Client: The target is bacterial isopropylmalate/homocitrate/citramalate synthase, possibly just one domain: MTSDGTRSPMQGHSQFHGPDWTPQRVAFHQNLEEFADRVGLIVGLQSNGKVSQEKAFEQIKDMWKSLKVSRNDLLH

The starting nanobody, numbered sequentially, is: QVQLVETGGGLVQPGGSLRLSCAASGFDISEYINGWARQVPGKGLEWVSYIFKNGRTLYQDSVKGRFTISRDNAKSTVYLQMNSLKPEDTAVYYCATVEDNLASNTFKISWGQGTQVTVSS

In silico complex, binder last:
Amino acid sequence: MTSDGTRSPMQGHSQFHGPDWTPQRVAFHQNLEEFADRVGLIVGLQSNGKVSQEKAFEQIKDMWKSLKVSRNDLLH
Amino acid sequence: QVQLVETGGGLVQPGGSLRLSCAASGFDISEYINGWARQVPGKGLEWVSYIFKNGRTLYQDSVKGRFTISRDNAKSTVYLQMNSLKPEDTAVYYCATVEDNLASNTFKISWGQGTQVTVSS
């Protein structure tokens, strides 16, 4: 079994104009939205003094690493 | 355990309307991307619509303006309102959840069993 066995034929490219919205691409879009939301939270924590600027940078860097893994898993 | 059950399919005349329901159990639907796909006889599955965690929606071009995806988190139910139905909308309609977690890099699709929609004179 090369996958979870519930894979949809919509995993391939669509013949629609514009972006191909496979479930993988939809999931990656959601990951981009979550990344943006979490960066906003980290900035808010930093401006309220809950997190130092160095710590905020480290947290964003860690999230970027996760997003890179997500890109490799979902878009390639 | 994720369970998805579609209802609301049936036979309808062209120009008619149907509302599909997808009852979910075993999980909080607001934590997932929810969607609908359809299987046209002799063709593969094609996506129809998605609703993202924040409520944004996405539609296949052929259904834009006619179909509306929505959800009621309190009832754990996802809906597809289908208006101005055409014979080419005839298909088995499946609801789906797309699990995605950026921190753990998980990805999984769960499917319902399907409901038949037939648009015919």

Consultant: Every structure and binding outcome here is a computational prediction, with no assay behind it.

Client: Tighter or looser binding after I109F in the nanobody's CDR3?

Consultant: Much looser, by prediction. I109 rests against target P23, whereas the variant has no reliable placement. A rigid aromatic ring may be too bulky there.

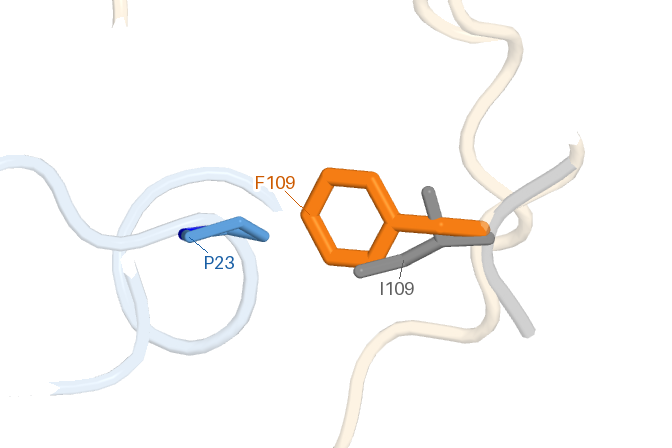
I109F beside target P23, overlaid on the parent's pose, with the old side chain gray, the new orange and target residues blue. These views use one predicted model apiece and draw its polar contacts as dashes; the text counts only contacts that most of the models share.

Client: Any binding benefit from Y50L in CDR2 with L102I in CDR3?

Consultant: None. It's a predicted liability. Y50 hydrogen-bonds to the backbone of target W21 and touches W21 and V26, while L102 lies against target N31, F35, S66 and L67. The variant's pose is uncertain. Leucine cannot make that hydrogen bond and isoleucine branches closer to the backbone, so either could be responsible.

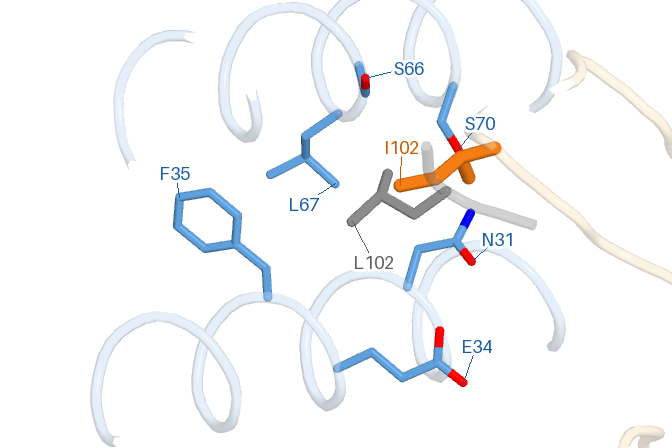
L102I amid target N31, F35, S66 and L67.

Client: What's your best estimate: does N101S with L102F in CDR3 strengthen, weaken or preserve binding?

Consultant: Strengthens, by this estimate, so this becomes the parent. N101 only grazes target N31, and serine makes no lasting contact. F102 keeps leucine's partners and adds target E34, while binder F52 gains target Q30. The ring plausibly fills this partly hydrophobic patch better, though serine may contribute.

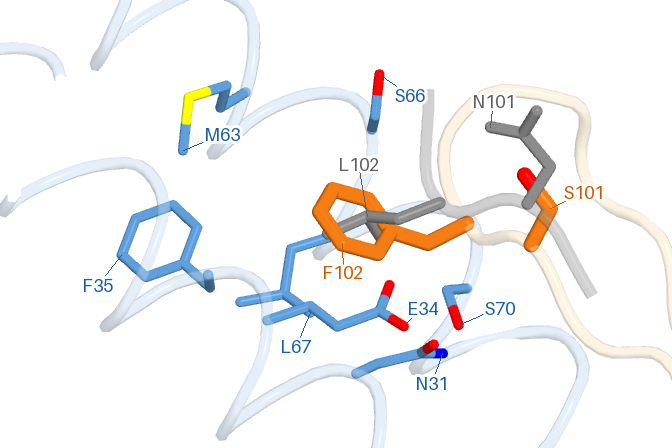
L102F and N101S with target N31, E34, F35, S66 and L67.

Client: Should I expect I33F in CDR1 with I109T to boost binding?

Consultant: No, expect a decline. F33 keeps isoleucine's contacts with target V26 and Q30 and adds A27, but the smaller, polar T109 hardly reaches target P23. Losing that nonpolar contact may outweigh the gain, or the ring may itself fit poorly.

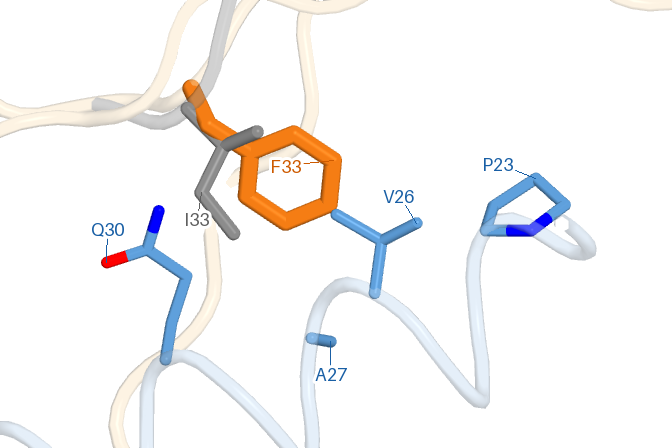
I33F beside target V26, A27 and Q30.

Client: If we introduced Y50V, should we expect the binder to improve?

Consultant: No, expect weaker binding. The parent's tyrosine touches target W21, P23 and V26 and bonds to W21's backbone. With valine, no dependable pose emerges. Like leucine, it lacks the ring and hydroxyl, suggesting that hydrophobicity alone is insufficient here.

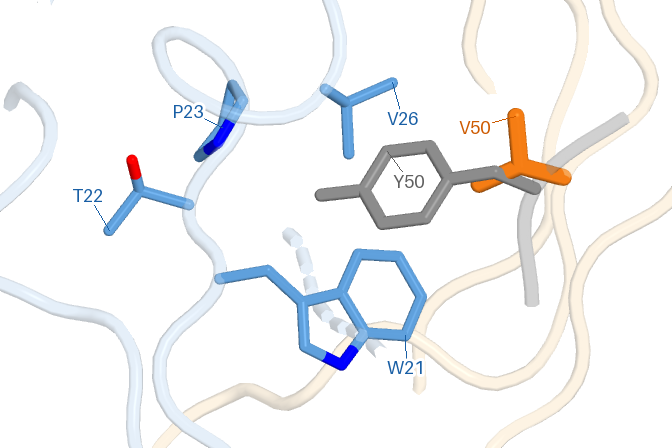
Y50V near target W21, P23 and V26.

Client: Tighter or looser after D100L with F107R, both in CDR3?

Consultant: Far looser, as modelled. D100 touches target A27, and F107 nestles among target P23, Q24, A27 and L74. The variant cannot be placed with confidence. A charge in that largely nonpolar site is a plausible cause, but leucine's role is unresolved.

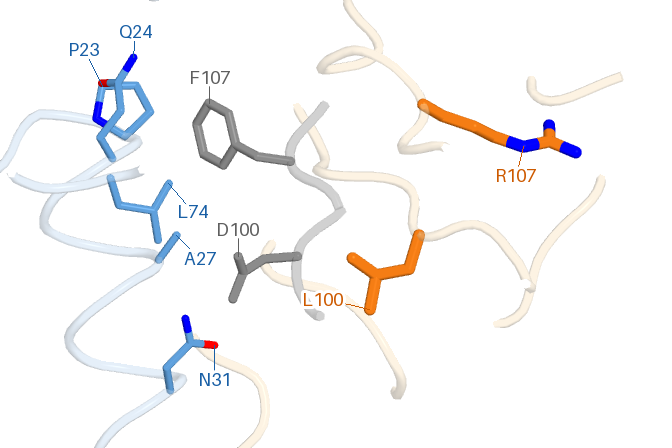
F107R and D100L, overlaid on the parent's pose, with target P23, Q24, A27 and L74.

Client: Any binding benefit from F102S?

Consultant: None. It's a major predicted liability. The ring's contacts with target N31, E34, F35, S66 and L67 give way to an uncertain pose. As a lone replacement, this suggests that position 102 needs hydrophobic bulk.

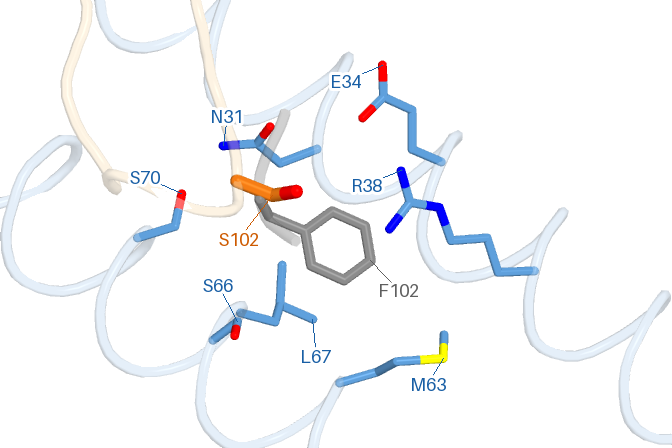
F102S amid target N31, E34, S66 and L67.

Client: Would you estimate that R56H in CDR2 with F107H strengthens, weakens or preserves binding?

Consultant: Weakens, by this estimate. R56's salt bridge to target E33 becomes a hydrogen bond. H107 bonds to target Q24 and still touches L74, but loses P23 and A27. Binder N105 also loses its hydrogen bond to target D73. The new bonds apparently cannot repay those losses.

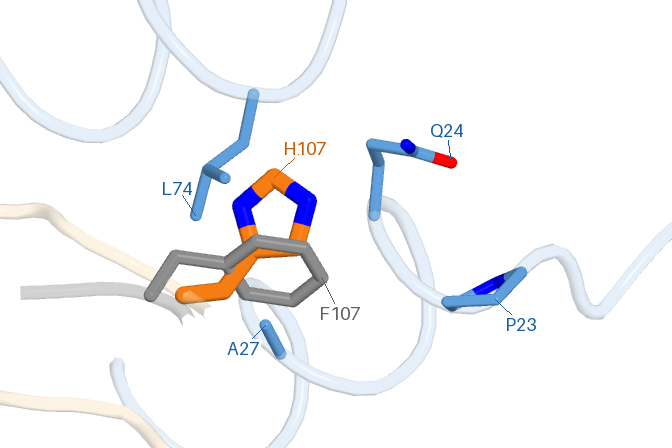
F107H with target P23, Q24, A27 and L74.

Client: Should I expect I33V with F102L to boost binding?

Consultant: No, a decline is likely. Both smaller side chains keep their partners, and L102 adds a backbone hydrogen bond to target E34. However, the pose shifts: binder framework residues L45 and E46 lose target H17, and binder W47 loses target F16. Reduced bulk may reseat the nanobody, though I can't single out either replacement.

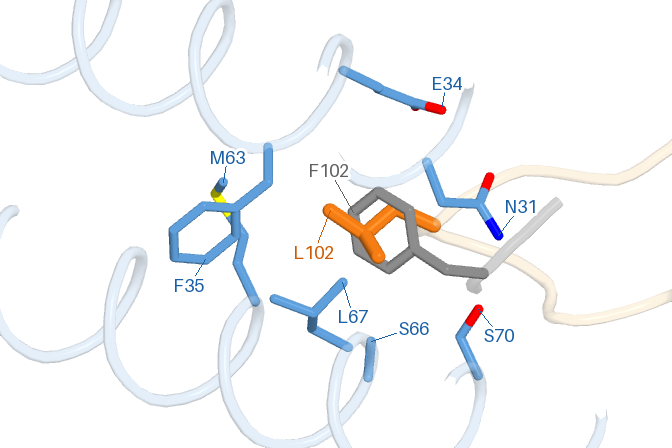
F102L amid target N31, E34, F35, S66 and L67.

Client: If we introduced F107Y, should we expect improvement?

Consultant: No, expect no meaningful change, so the parent stays. Tyrosine retains all of phenylalanine's contacts and adds a hydrogen bond to the backbone of target Q24. That bond may merely offset the cost of taking the hydroxyl out of water.

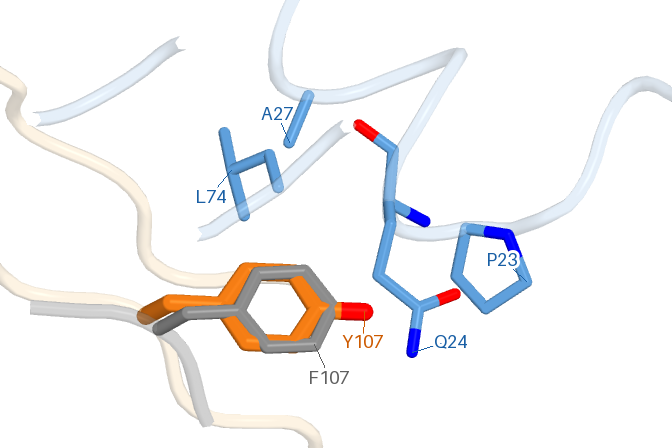
F107Y with target P23, Q24, A27 and L74.

Client: Tighter or looser after A103L in CDR3?

Consultant: Tighter, by prediction, making this the new parent. Alanine scarcely reaches target R38, while leucine settles against it. Arginine's hydrocarbon stem offers a surface that the longer nonpolar side chain can probably cover.

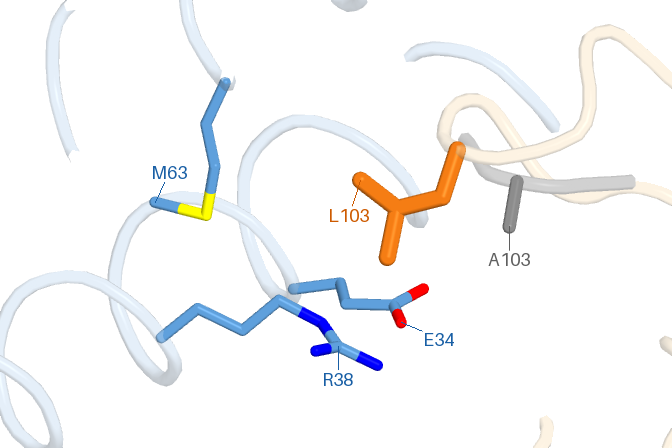
A103L near target E34, R38 and M63.

Client: Any binding benefit from R56Q with F102N?

Consultant: None. The predicted loss is large, and the pose is unreliable. Neutral glutamine cannot preserve the salt bridge to target E33, and asparagine removes the ring from the patch around target F35 and L67. This echoes F102S, though both replacements could hurt.

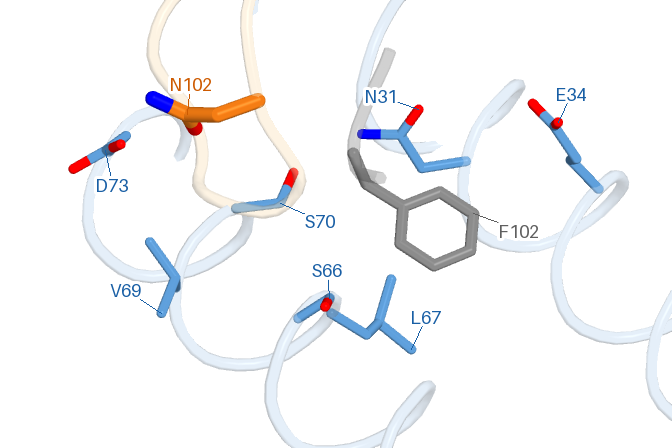
F102N, overlaid on the parent's pose, near target N31, E34, S66 and L67.

Client: What's your estimate for V98I with D100T in CDR3: stronger, weaker or preserved binding?

Consultant: Stronger, by this estimate, and both carry forward. V98 just brushes target P23 and A27, whereas I98 makes proper contact with P23. T100 stays against A27 without aspartate's charge, and binder F102 gains target R38. Extra reach, a neutral neighbor for A27, or both may help.

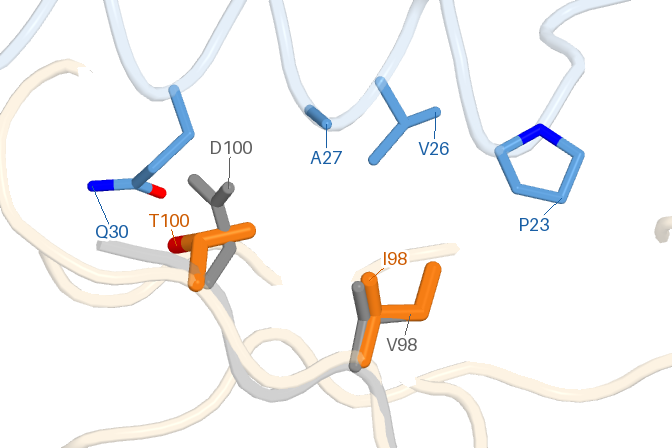
D100T and V98I near target P23 and A27, with the old binder overlaid on the new pose.

Client: Should I expect T100Y to boost binding?

Consultant: No, expect a steep decline. Tyrosine extends beyond target A27 to N31, S70 and L74. Binder R56 gains a hydrogen bond to target H29 and binder W111 meets target P9, while binder F102 loses target R38. These contacts don't explain so large a drop, though the ring may crowd the site.

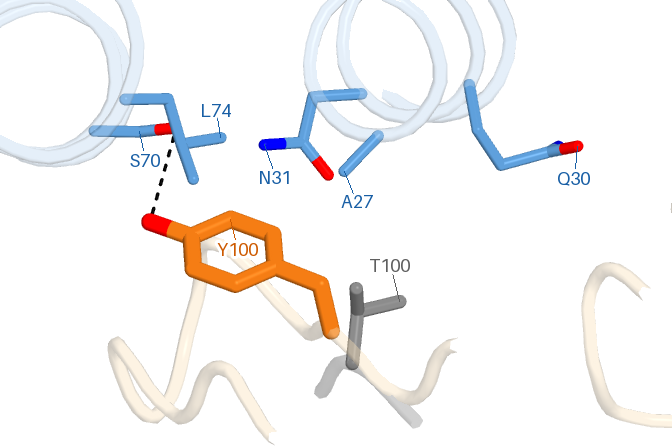
T100Y among target A27, N31, S70 and L74.

Client: If we introduced N54H in CDR2, should the binder improve?

Consultant: No, expect essentially the same binding, so the parent is kept. Histidine trades asparagine's hydrogen bond to target E33 for one to D37, and binder R56 gains one to target H29. Either acidic partner seems to serve.

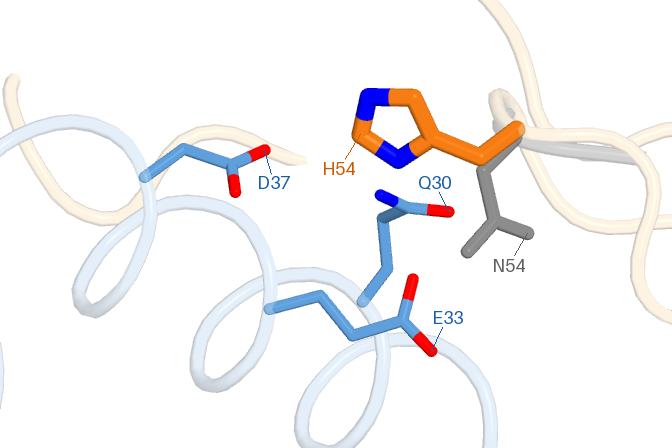
N54H near target E33 and D37, with the old binder overlaid on the new pose.

Client: Tighter or looser after N105R in CDR3?

Consultant: Tighter, as modelled, and it becomes the parent. The hydrogen bond to target D73 becomes a salt bridge, and the longer side chain lies against target V69 and D73. The pose shifts too: binder I98 leaves target P23, and binder L103 moves against target N31, F35, M63 and S66, its backbone bonding to E34. Both the charge pairing and the rearrangement may contribute.

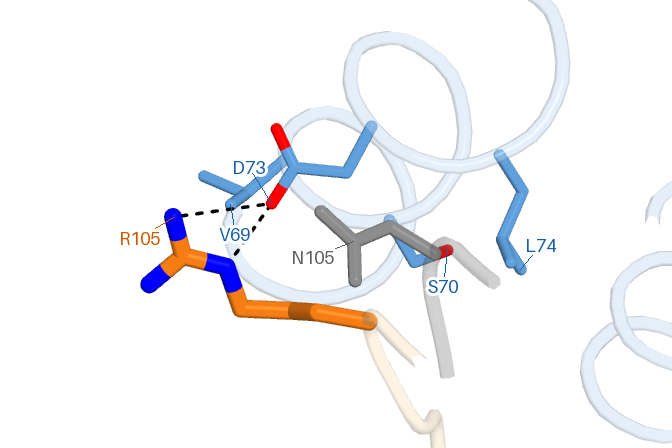
N105R with target V69, S70, D73 and L74.

Client: Any binding benefit from L103M with R105L?

Consultant: None. It's predicted to cost binding. L105 touches target V69 and S70 but cannot pair with D73's charge. The pose shifts, and M103 sits against target R38, away from leucine's site. Binder K53 loses a salt bridge to target E34, and binder S104 a backbone bond to target N31. Added contacts from binder I98 and T100 apparently don't compensate.

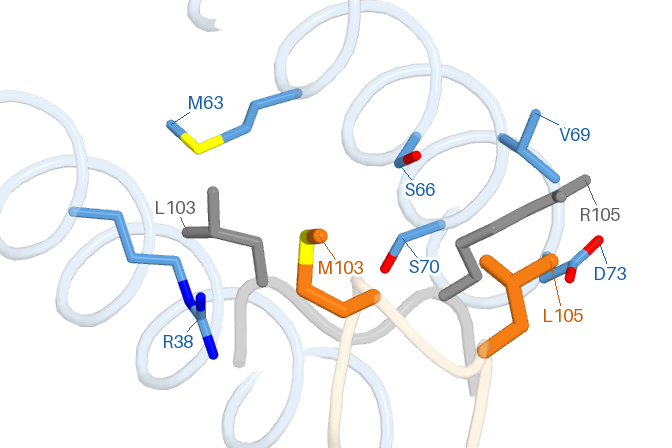
L103M and R105L with target R38, M63, V69 and D73, the old binder overlaid on the new pose.

Client: Which candidate is best overall?

Consultant: The one that introduces N105R, also carrying V98I, D100T, N101S, L102F and A103L. It is predicted to bind far better than the start, with a confidently modelled interface: QVQLVETGGGLVQPGGSLRLSCAASGFDISEYINGWARQVPGKGLEWVSYIFKNGRTLYQDSVKGRFTISRDNAKSTVYLQMNSLKPEDTAVYYCATIETSFLSRTFKISWGQGTQVTVSS

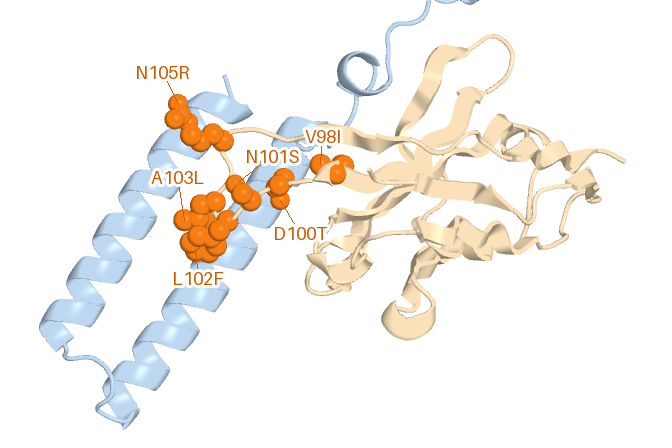
The final complex, target pale blue and binder pale orange, with side chains differing from the start as orange spheres.

Client: What does this target want from a binder?

Consultant: The predictions favor hydrophobic side chains against its helices, supported by complementary charges. In CDR3, that means phenylalanine at 102 against target E34 and R38, leucine at 103 against target F35 and M63, and phenylalanine or tyrosine at 107 between target P23 and L74. They also favor compact threonine at 100 beside target A27, isoleucine at 109 against target P23, and arginine at 105 for target D73.

Elsewhere, they favor keeping binder Y50 bonded to target W21's backbone, and binder I33 and F52 against target V26 and Q30. Binder R56 and K53 supply positive charge for target E33 and E34, while position 54 accepts asparagine or histidine.

They argue against small polar residues at 102, valine at 50, tyrosine at 100 and phenylalanine at 109. Arginine or histidine at 107 and loss of charge at 56 or 105 also look unfavorable, though those appear only in paired replacements.